Scientist: The target is a DUF1858 domain-containing protein: MIKITSETKLSDILKEYPWLKDELVKISPKFKMLKTPIAKVMMRKVDISKMSKISEIDVNTIITKLNELIESHNNEN

The starting nanobody, numbered sequentially along its chain, is: QVQLVESGGGLVQAGGSLRLSCAASGSVTSKDPRGWYRQAPGKQRELVAAILSAEVIIYADSVKGRFTLSRDNAKNTVYLQMNSLKPEDTAVYYCNVFKGTLYWGQGTQVTVSS

Computed backbone of the complex, before any changes:
């Protein structure tokens, strides 16, 4: 539903798709941080471009994997 | 394993400055995210500042512009420079490292008097 770009905030993504918080580790083990108190600040301060820097995975790959996870989830409901 | 040693806490008057240090040893590297959290009496532990990667440093809104987080990779140490301190900054400050999960230091008391 939402268009995901390098400027899209993590909080906007997780507001629309709250279940993604548990699935982001499939993109990178670095996103296991979202299961710790670090999550609160990441939700407020981190966009896709910063996720790319944190994970060392390029922006386009992150966006592609996010869209695949969202599409896969929608097909299961 | 993961070992964290905090120092630099103390009593300071409002408007003053302190620098906290957190030295890491063992398996901790420059690629492991590091941070500082604080907990005041009766409150939940809250993030103060974190280095999530070489290019991503994040601050709580309440400390932005007053606190500066930095890293000395040769010493495996992160520093929290705290300027323009307020009584509201009074708390136990904990450093941490993320390495699969969060590991915490024992905490250092910062007390800011009026």

Colleague: Structures and outcomes here are all computed, with a predicted interface score settling each comparison in place of an experiment.

Scientist: What does V56I+Y59R, in the binder's CDR2, do?

Colleague: It ranks lower than the start, which remains the baseline. Ile56 still rests on target Lys50 but trades Lys53 for Ile54. Arg59 lacks the tyrosine's faint contact with target Lys45, and binder Asp61 loses its salt bridge to that lysine. Added positive charge may be unwelcome there.

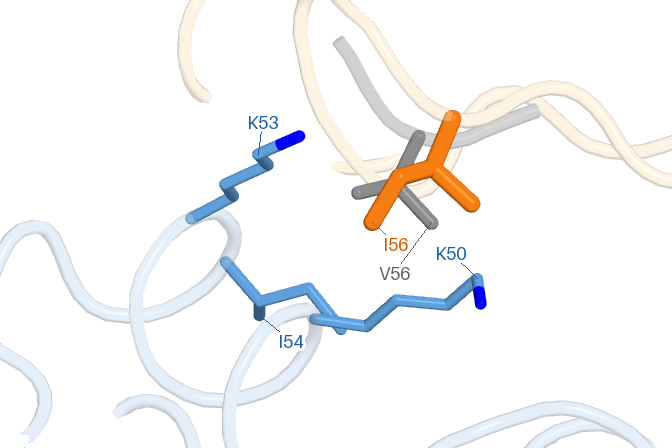
V56I near target Lys50, Lys53 and Ile54, with the old side chain gray, the new one orange and target residues blue. The close-ups each come from a single predicted structure, whose polar contacts are dashed; the discussion ignores those that don't recur across predictions.

Scientist: And E55D+V56I+L102E, which reaches into CDR3?

Colleague: Predicted affinity is lower. The shorter Asp55 loses its hold on target Lys53, while Ile56 keeps the valine's partners. Binder Leu102 covers target Thr36, Pro37 and Ile38, but glutamate retains only Thr36. A charged group probably suits that largely nonpolar patch poorly.

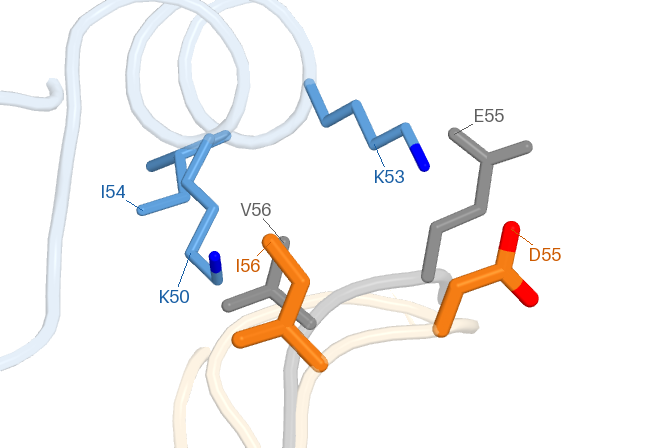
V56I and E55D beside target Lys50, Lys53 and Ile54.

Scientist: How does P33Y+L52A+I58L fare?

Colleague: It is inferior by the score. In CDR1, Tyr33 keeps target Met33 and adds Met42. In CDR2, Ala52 still meets target Ile54, though with less nonpolar surface to offer, and Leu58 moves from target Val41 and Lys45 to Met42 and Lys50. Binder Leu102 also loses target Pro37. Any of these could contribute.

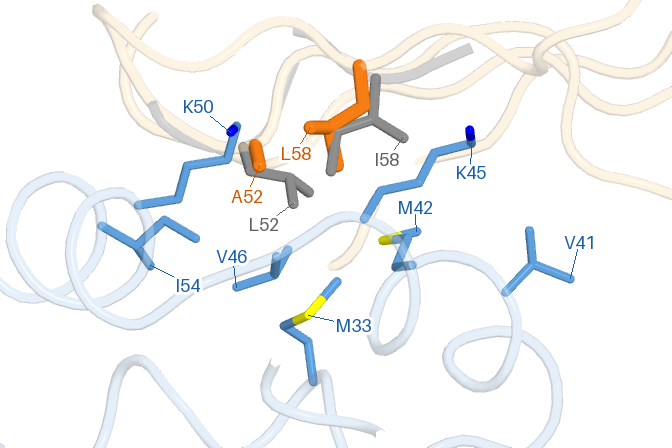
I58L and L52A among target Val41, Met42, Lys45, Lys50 and Ile54.

Scientist: What about S53L+Y59E, both in CDR2?

Colleague: That is expected to be a weaker binder. Binder Ser53 only grazes target Lys53 and Ile54, whereas leucine lies against Lys30 and Ile54. Glu59 stays marginal. The salt bridge from binder Lys31 to target Glu56 disappears, as does the contact of binder Ile58 with target Val41, so the added bulk may disturb the surrounding fit.

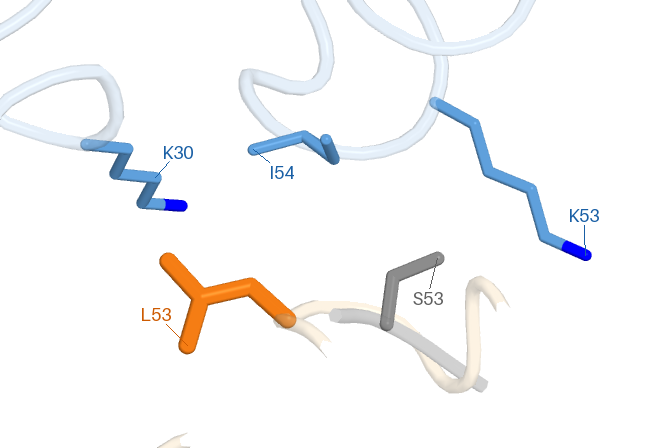
S53L with target Lys30, Lys53 and Ile54.

Scientist: Where does Y59N+F98L+L102N land?

Colleague: It ranks below the baseline. Asn59 gains a backbone hydrogen bond with target Lys45, but CDR3 gives up coverage. Phe98 there spans target Lys32, Met33 and Thr36, and leucine drops Lys32. Asn102 merely brushes target Thr36 and Pro37. The lost packing plausibly outweighs the new bond.

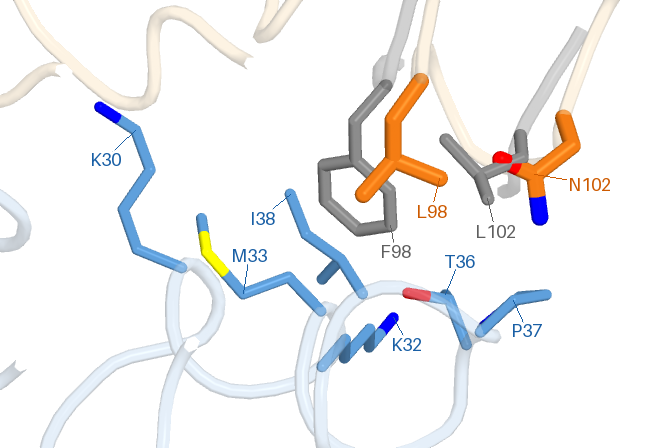
F98L and L102N facing target Lys32, Met33, Thr36, Pro37 and Ile38.

Scientist: What happens with S53A+E55Q?

Colleague: Predicted affinity is higher, and this becomes the baseline. Ala53 settles against target Lys53 and Ile54, which serine hardly reaches, and Gln55 keeps the glutamate's contact with target Lys53. A methyl group probably suits those hydrocarbon surfaces better than a hydroxyl does, though this step cannot separate the two replacements.

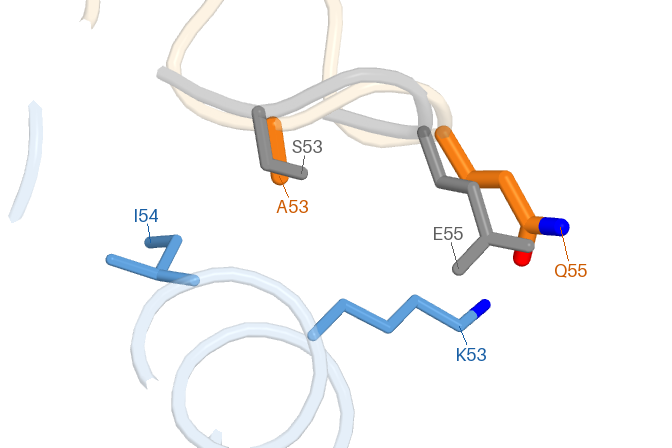
S53A and E55Q next to target Lys53 and Ile54.

Scientist: With those carried forward, what does K31D+F98Y do?

Colleague: By the score, it is inferior. In the baseline, CDR1's Lys31 makes a salt bridge with target Glu56 and a backbone hydrogen bond with target Lys30. Aspartate loses both, and its negative charge may be repelled by that glutamate. Tyr98 keeps most of the phenylalanine's partners but misses target Ile38, which Phe98 reaches in this baseline.

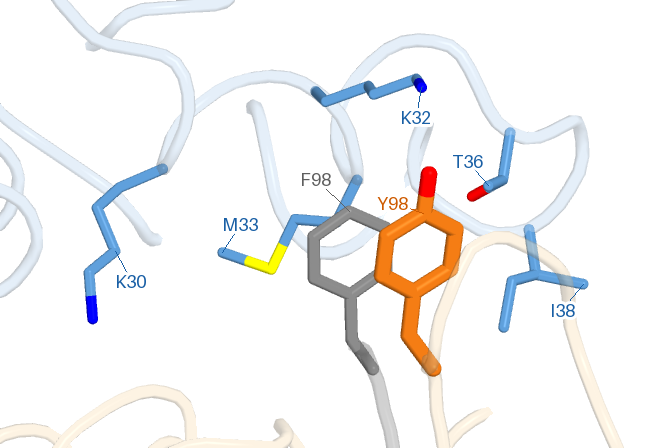
F98Y alongside target Lys32, Met33, Thr36 and Ile38.

Scientist: And L52W+F98Y?

Colleague: It ranks far lower. Binder Leu52 leans on target Ile54, and tryptophan adds Met33, Leu34 and Val46. Yet binder Lys31 loses its salt bridge and hydrogen bond, Gln55 leaves target Lys53, and Tyr98 again misses target Ile38. Making room for the large indole may cost interactions elsewhere.

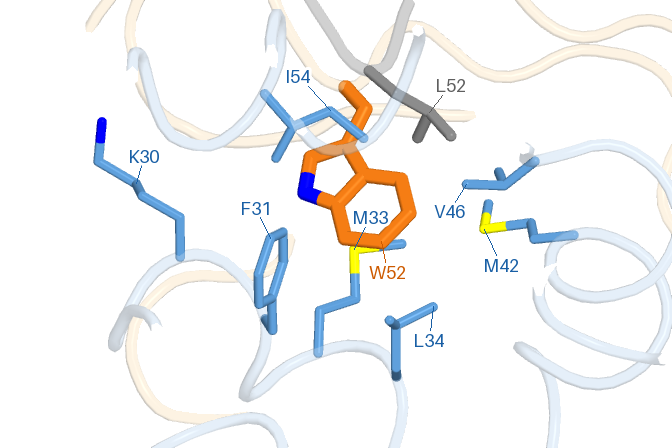
L52W amid target Met33, Leu34, Val46 and Ile54.

Scientist: What comes of L52F+F98L+G100R?

Colleague: Predicted affinity is much lower. The binder cannot be placed reliably, so there are no new contacts to explain why. The step alters Leu52 and Phe98, both packed against the target in the baseline, and puts a positive charge where CDR3's Gly100 skims target Lys32. Poor fit and repulsion are only possibilities.

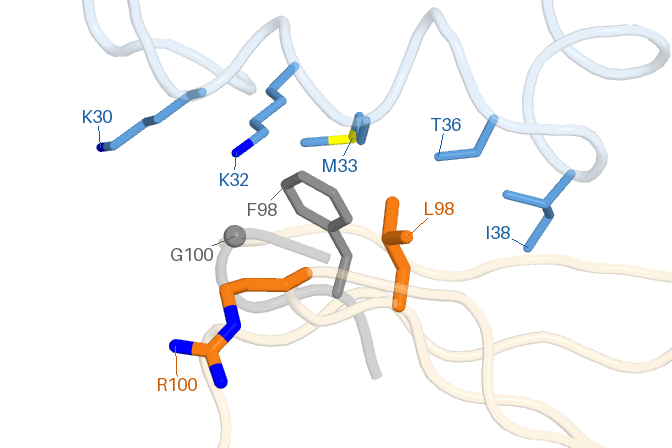
F98L and G100R with target Lys32, Met33, Thr36 and Ile38.

Scientist: How about Y59R+F98M?

Colleague: It is expected to be a far weaker binder. Arg59, like the tyrosine, hardly engages target Lys45. Met98 holds target Lys32 and Thr36 but gives up Met33 and Ile38, and binder Leu102 loses Ile38 too. Framework Tyr37 and Leu47 gain contacts on the same patch, but a flexible chain may be a poor substitute for the flat ring.

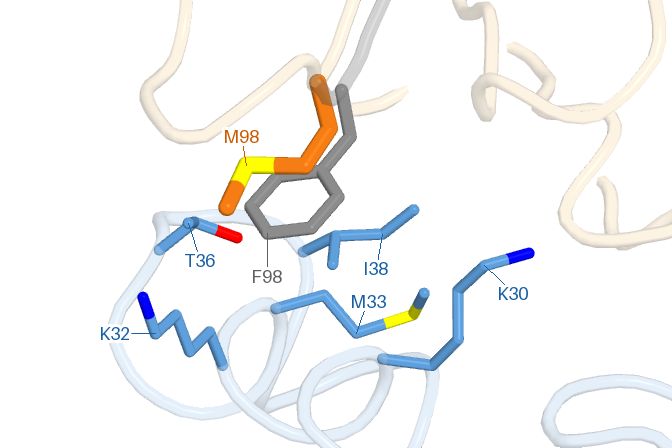
F98M opposite target Lys32, Met33, Thr36 and Ile38.

Scientist: What is the result for A53R+I58S+L102I?

Colleague: It is far inferior by the score, with no dependable model of the complex to explain it. In the baseline, all these positions provide packing, with binder Ile58 against target Val41 and Lys45. Serine would remove much of that surface, arginine would bring like charge toward target Lys53, and isoleucine would reshape the CDR3 contact.

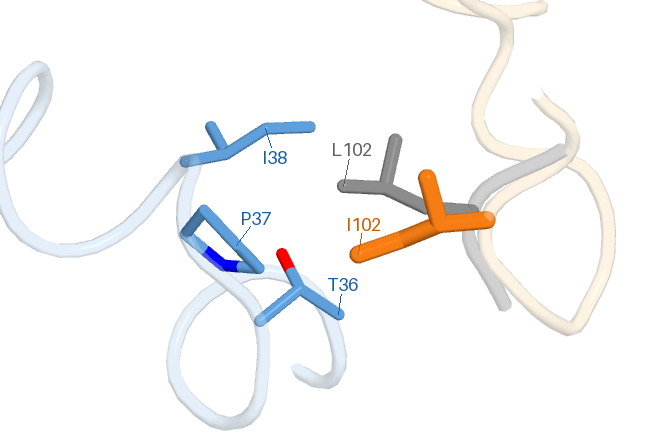
L102I laid onto the earlier design's pose, by target Thr36, Pro37 and Ile38.

Scientist: And Y59D+F98W+G100A?

Colleague: This step ranks lower. Asp59 forms a backbone hydrogen bond with target Lys45, and Ala100 only skims target Lys32, as glycine does. Trp98, despite its size, loses target Ile38. Binder Lys31 also loses its hydrogen bond and Leu102 its contact with target Pro37, suggesting that the larger ring may unsettle the fit.

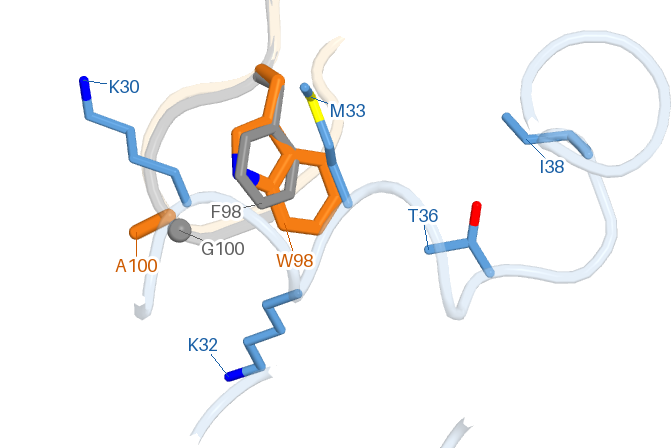
F98W and G100A near target Lys32, Met33, Thr36 and Ile38.

Scientist: What does V56I+L102A give?

Colleague: Much lower predicted affinity. Ile56 meets target Lys50 and Lys53 just as valine does, but Ala102 makes no lasting contact with the target's Thr36, Pro37 and Ile38 patch. Binder Phe98 loses Ile38 as well. Shortening the leucine seems the likelier cause, although it is not tested alone.

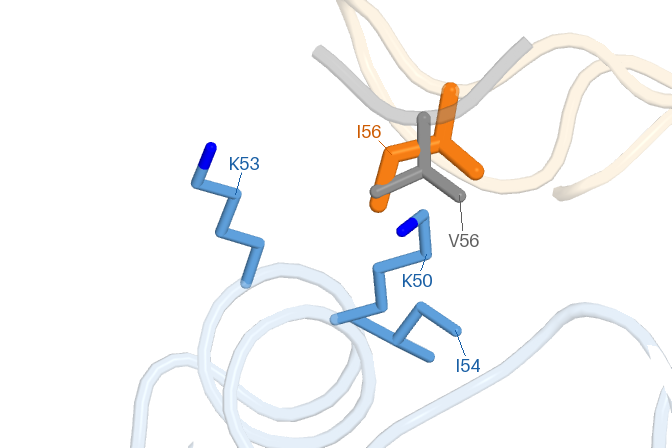
V56I beside target Lys50, Lys53 and Ile54.

Scientist: How does A53Y+Y59K+L102P compare?

Colleague: It ranks lower, and the binder sits differently on the target. Tyr53 keeps target Ile54 but exchanges Lys53 for Lys30 and Met33. Pro102 retains only target Thr36, Lys59 stays peripheral, and binder Lys31 loses both polar links. Either the bulky tyrosine or proline's backbone constraint could drive the shift.

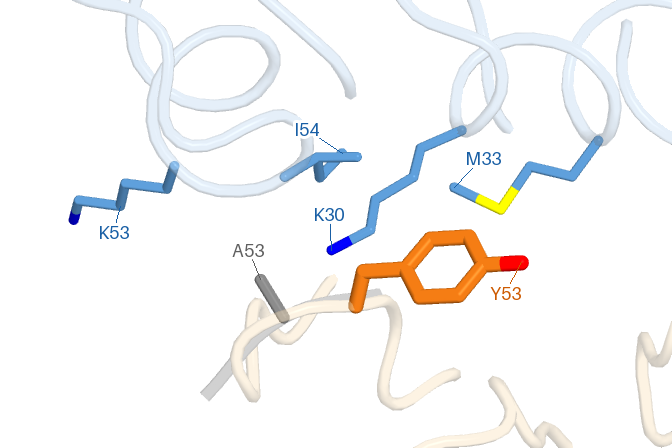
A53Y with target Lys30, Met33, Lys53 and Ile54.

Scientist: What about P33Y+L52K+Y59W?

Colleague: A much weaker binder is expected. Its placement is too uncertain for contacts to give a reason. In the baseline, binder Pro33 and Leu52 rest on target Met33 and Ile54 respectively, so lysine would bring a charge to a nonpolar contact, while the larger rings might cause crowding.

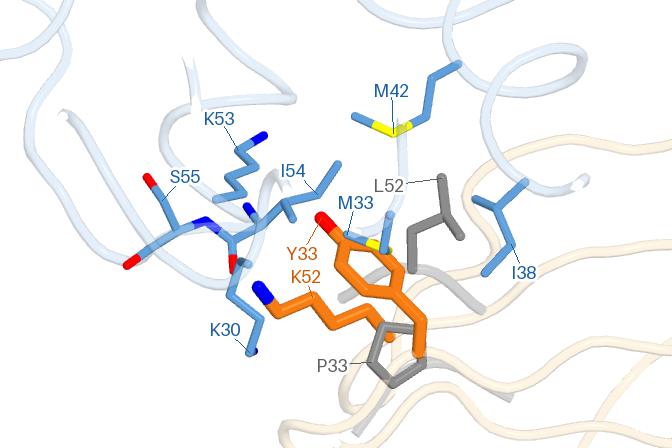
P33Y and L52K laid onto the earlier design's pose, near target Met33, Met42 and Ile54.

Scientist: And V56F+I58V+G100A?

Colleague: It is superior by the score and becomes the baseline. Where Val56 meets target Lys50 and Lys53, Phe56 spreads across target Lys45, Val46, Lys50 and Ile54. Val58 preserves the contacts with target Val41 and Lys45, and Ala100 remains marginal. Binder Tyr37 gains target Pro37, while Gln55 leaves target Lys53. The ring plausibly fits well among nonpolar residues and the lysines' hydrocarbon stems, but the gain belongs to the replacements together.

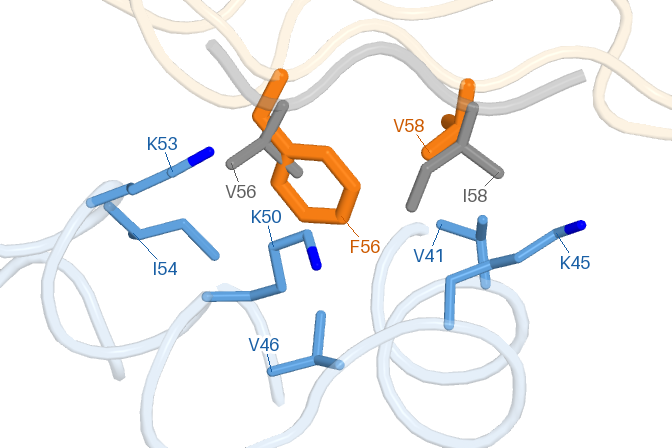
V56F and I58V among target Val41, Lys45, Val46, Lys50 and Ile54.

Scientist: Which design is best overall?

Colleague: The one carrying S53A+E55Q+V56F+I58V+G100A, which ranks far higher than the start and has a confidently predicted interface: QVQLVESGGGLVQAGGSLRLSCAASGSVTSKDPRGWYRQAPGKQRELVAAILAAQFIVYADSVKGRFTLSRDNAKNTVYLQMNSLKPEDTAVYYCNVFKATLYWGQGTQVTVSS

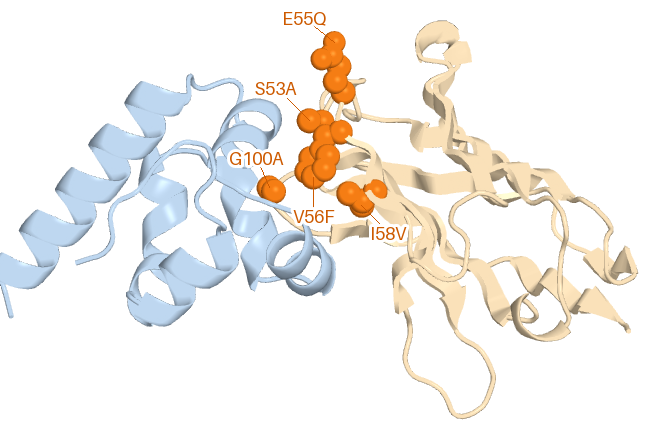
The whole final complex, with the target pale blue, the binder pale orange and side chains that differ from the start as orange spheres.

Scientist: So what does this target want from a binder?

Colleague: The predictions favor well-sized nonpolar side chains on a mostly helical, lysine-rich surface. In CDR3, that means Phe98 over target Lys32, Met33, Thr36 and Ile38, and Leu102 over target Thr36, Pro37 and Ile38. In CDR2, it means medium-sized Leu52, small Ala53 and aromatic Phe56 around target Ile54, with Val58 joining framework Leu47 on target Val41. Binder Pro33 covers target Met33.

They also favor keeping the polar links: positive Lys31 paired with target Glu56 and hydrogen-bonded to target Lys30, and binder Tyr37 hydrogen-bonded to the backbone of target Pro37.

Designs rank lower when they reverse the charge at binder position 31, put bulk at 33 or 53, or replace Leu52, Tyr59, Phe98 or Leu102, though Tyr59's faint contact does little to explain its place in that group. These replacements all come in combinations, so each warning is an inference. Overall, the predictions favor added packing that leaves the Lys31 salt bridge and the CDR3 contacts intact.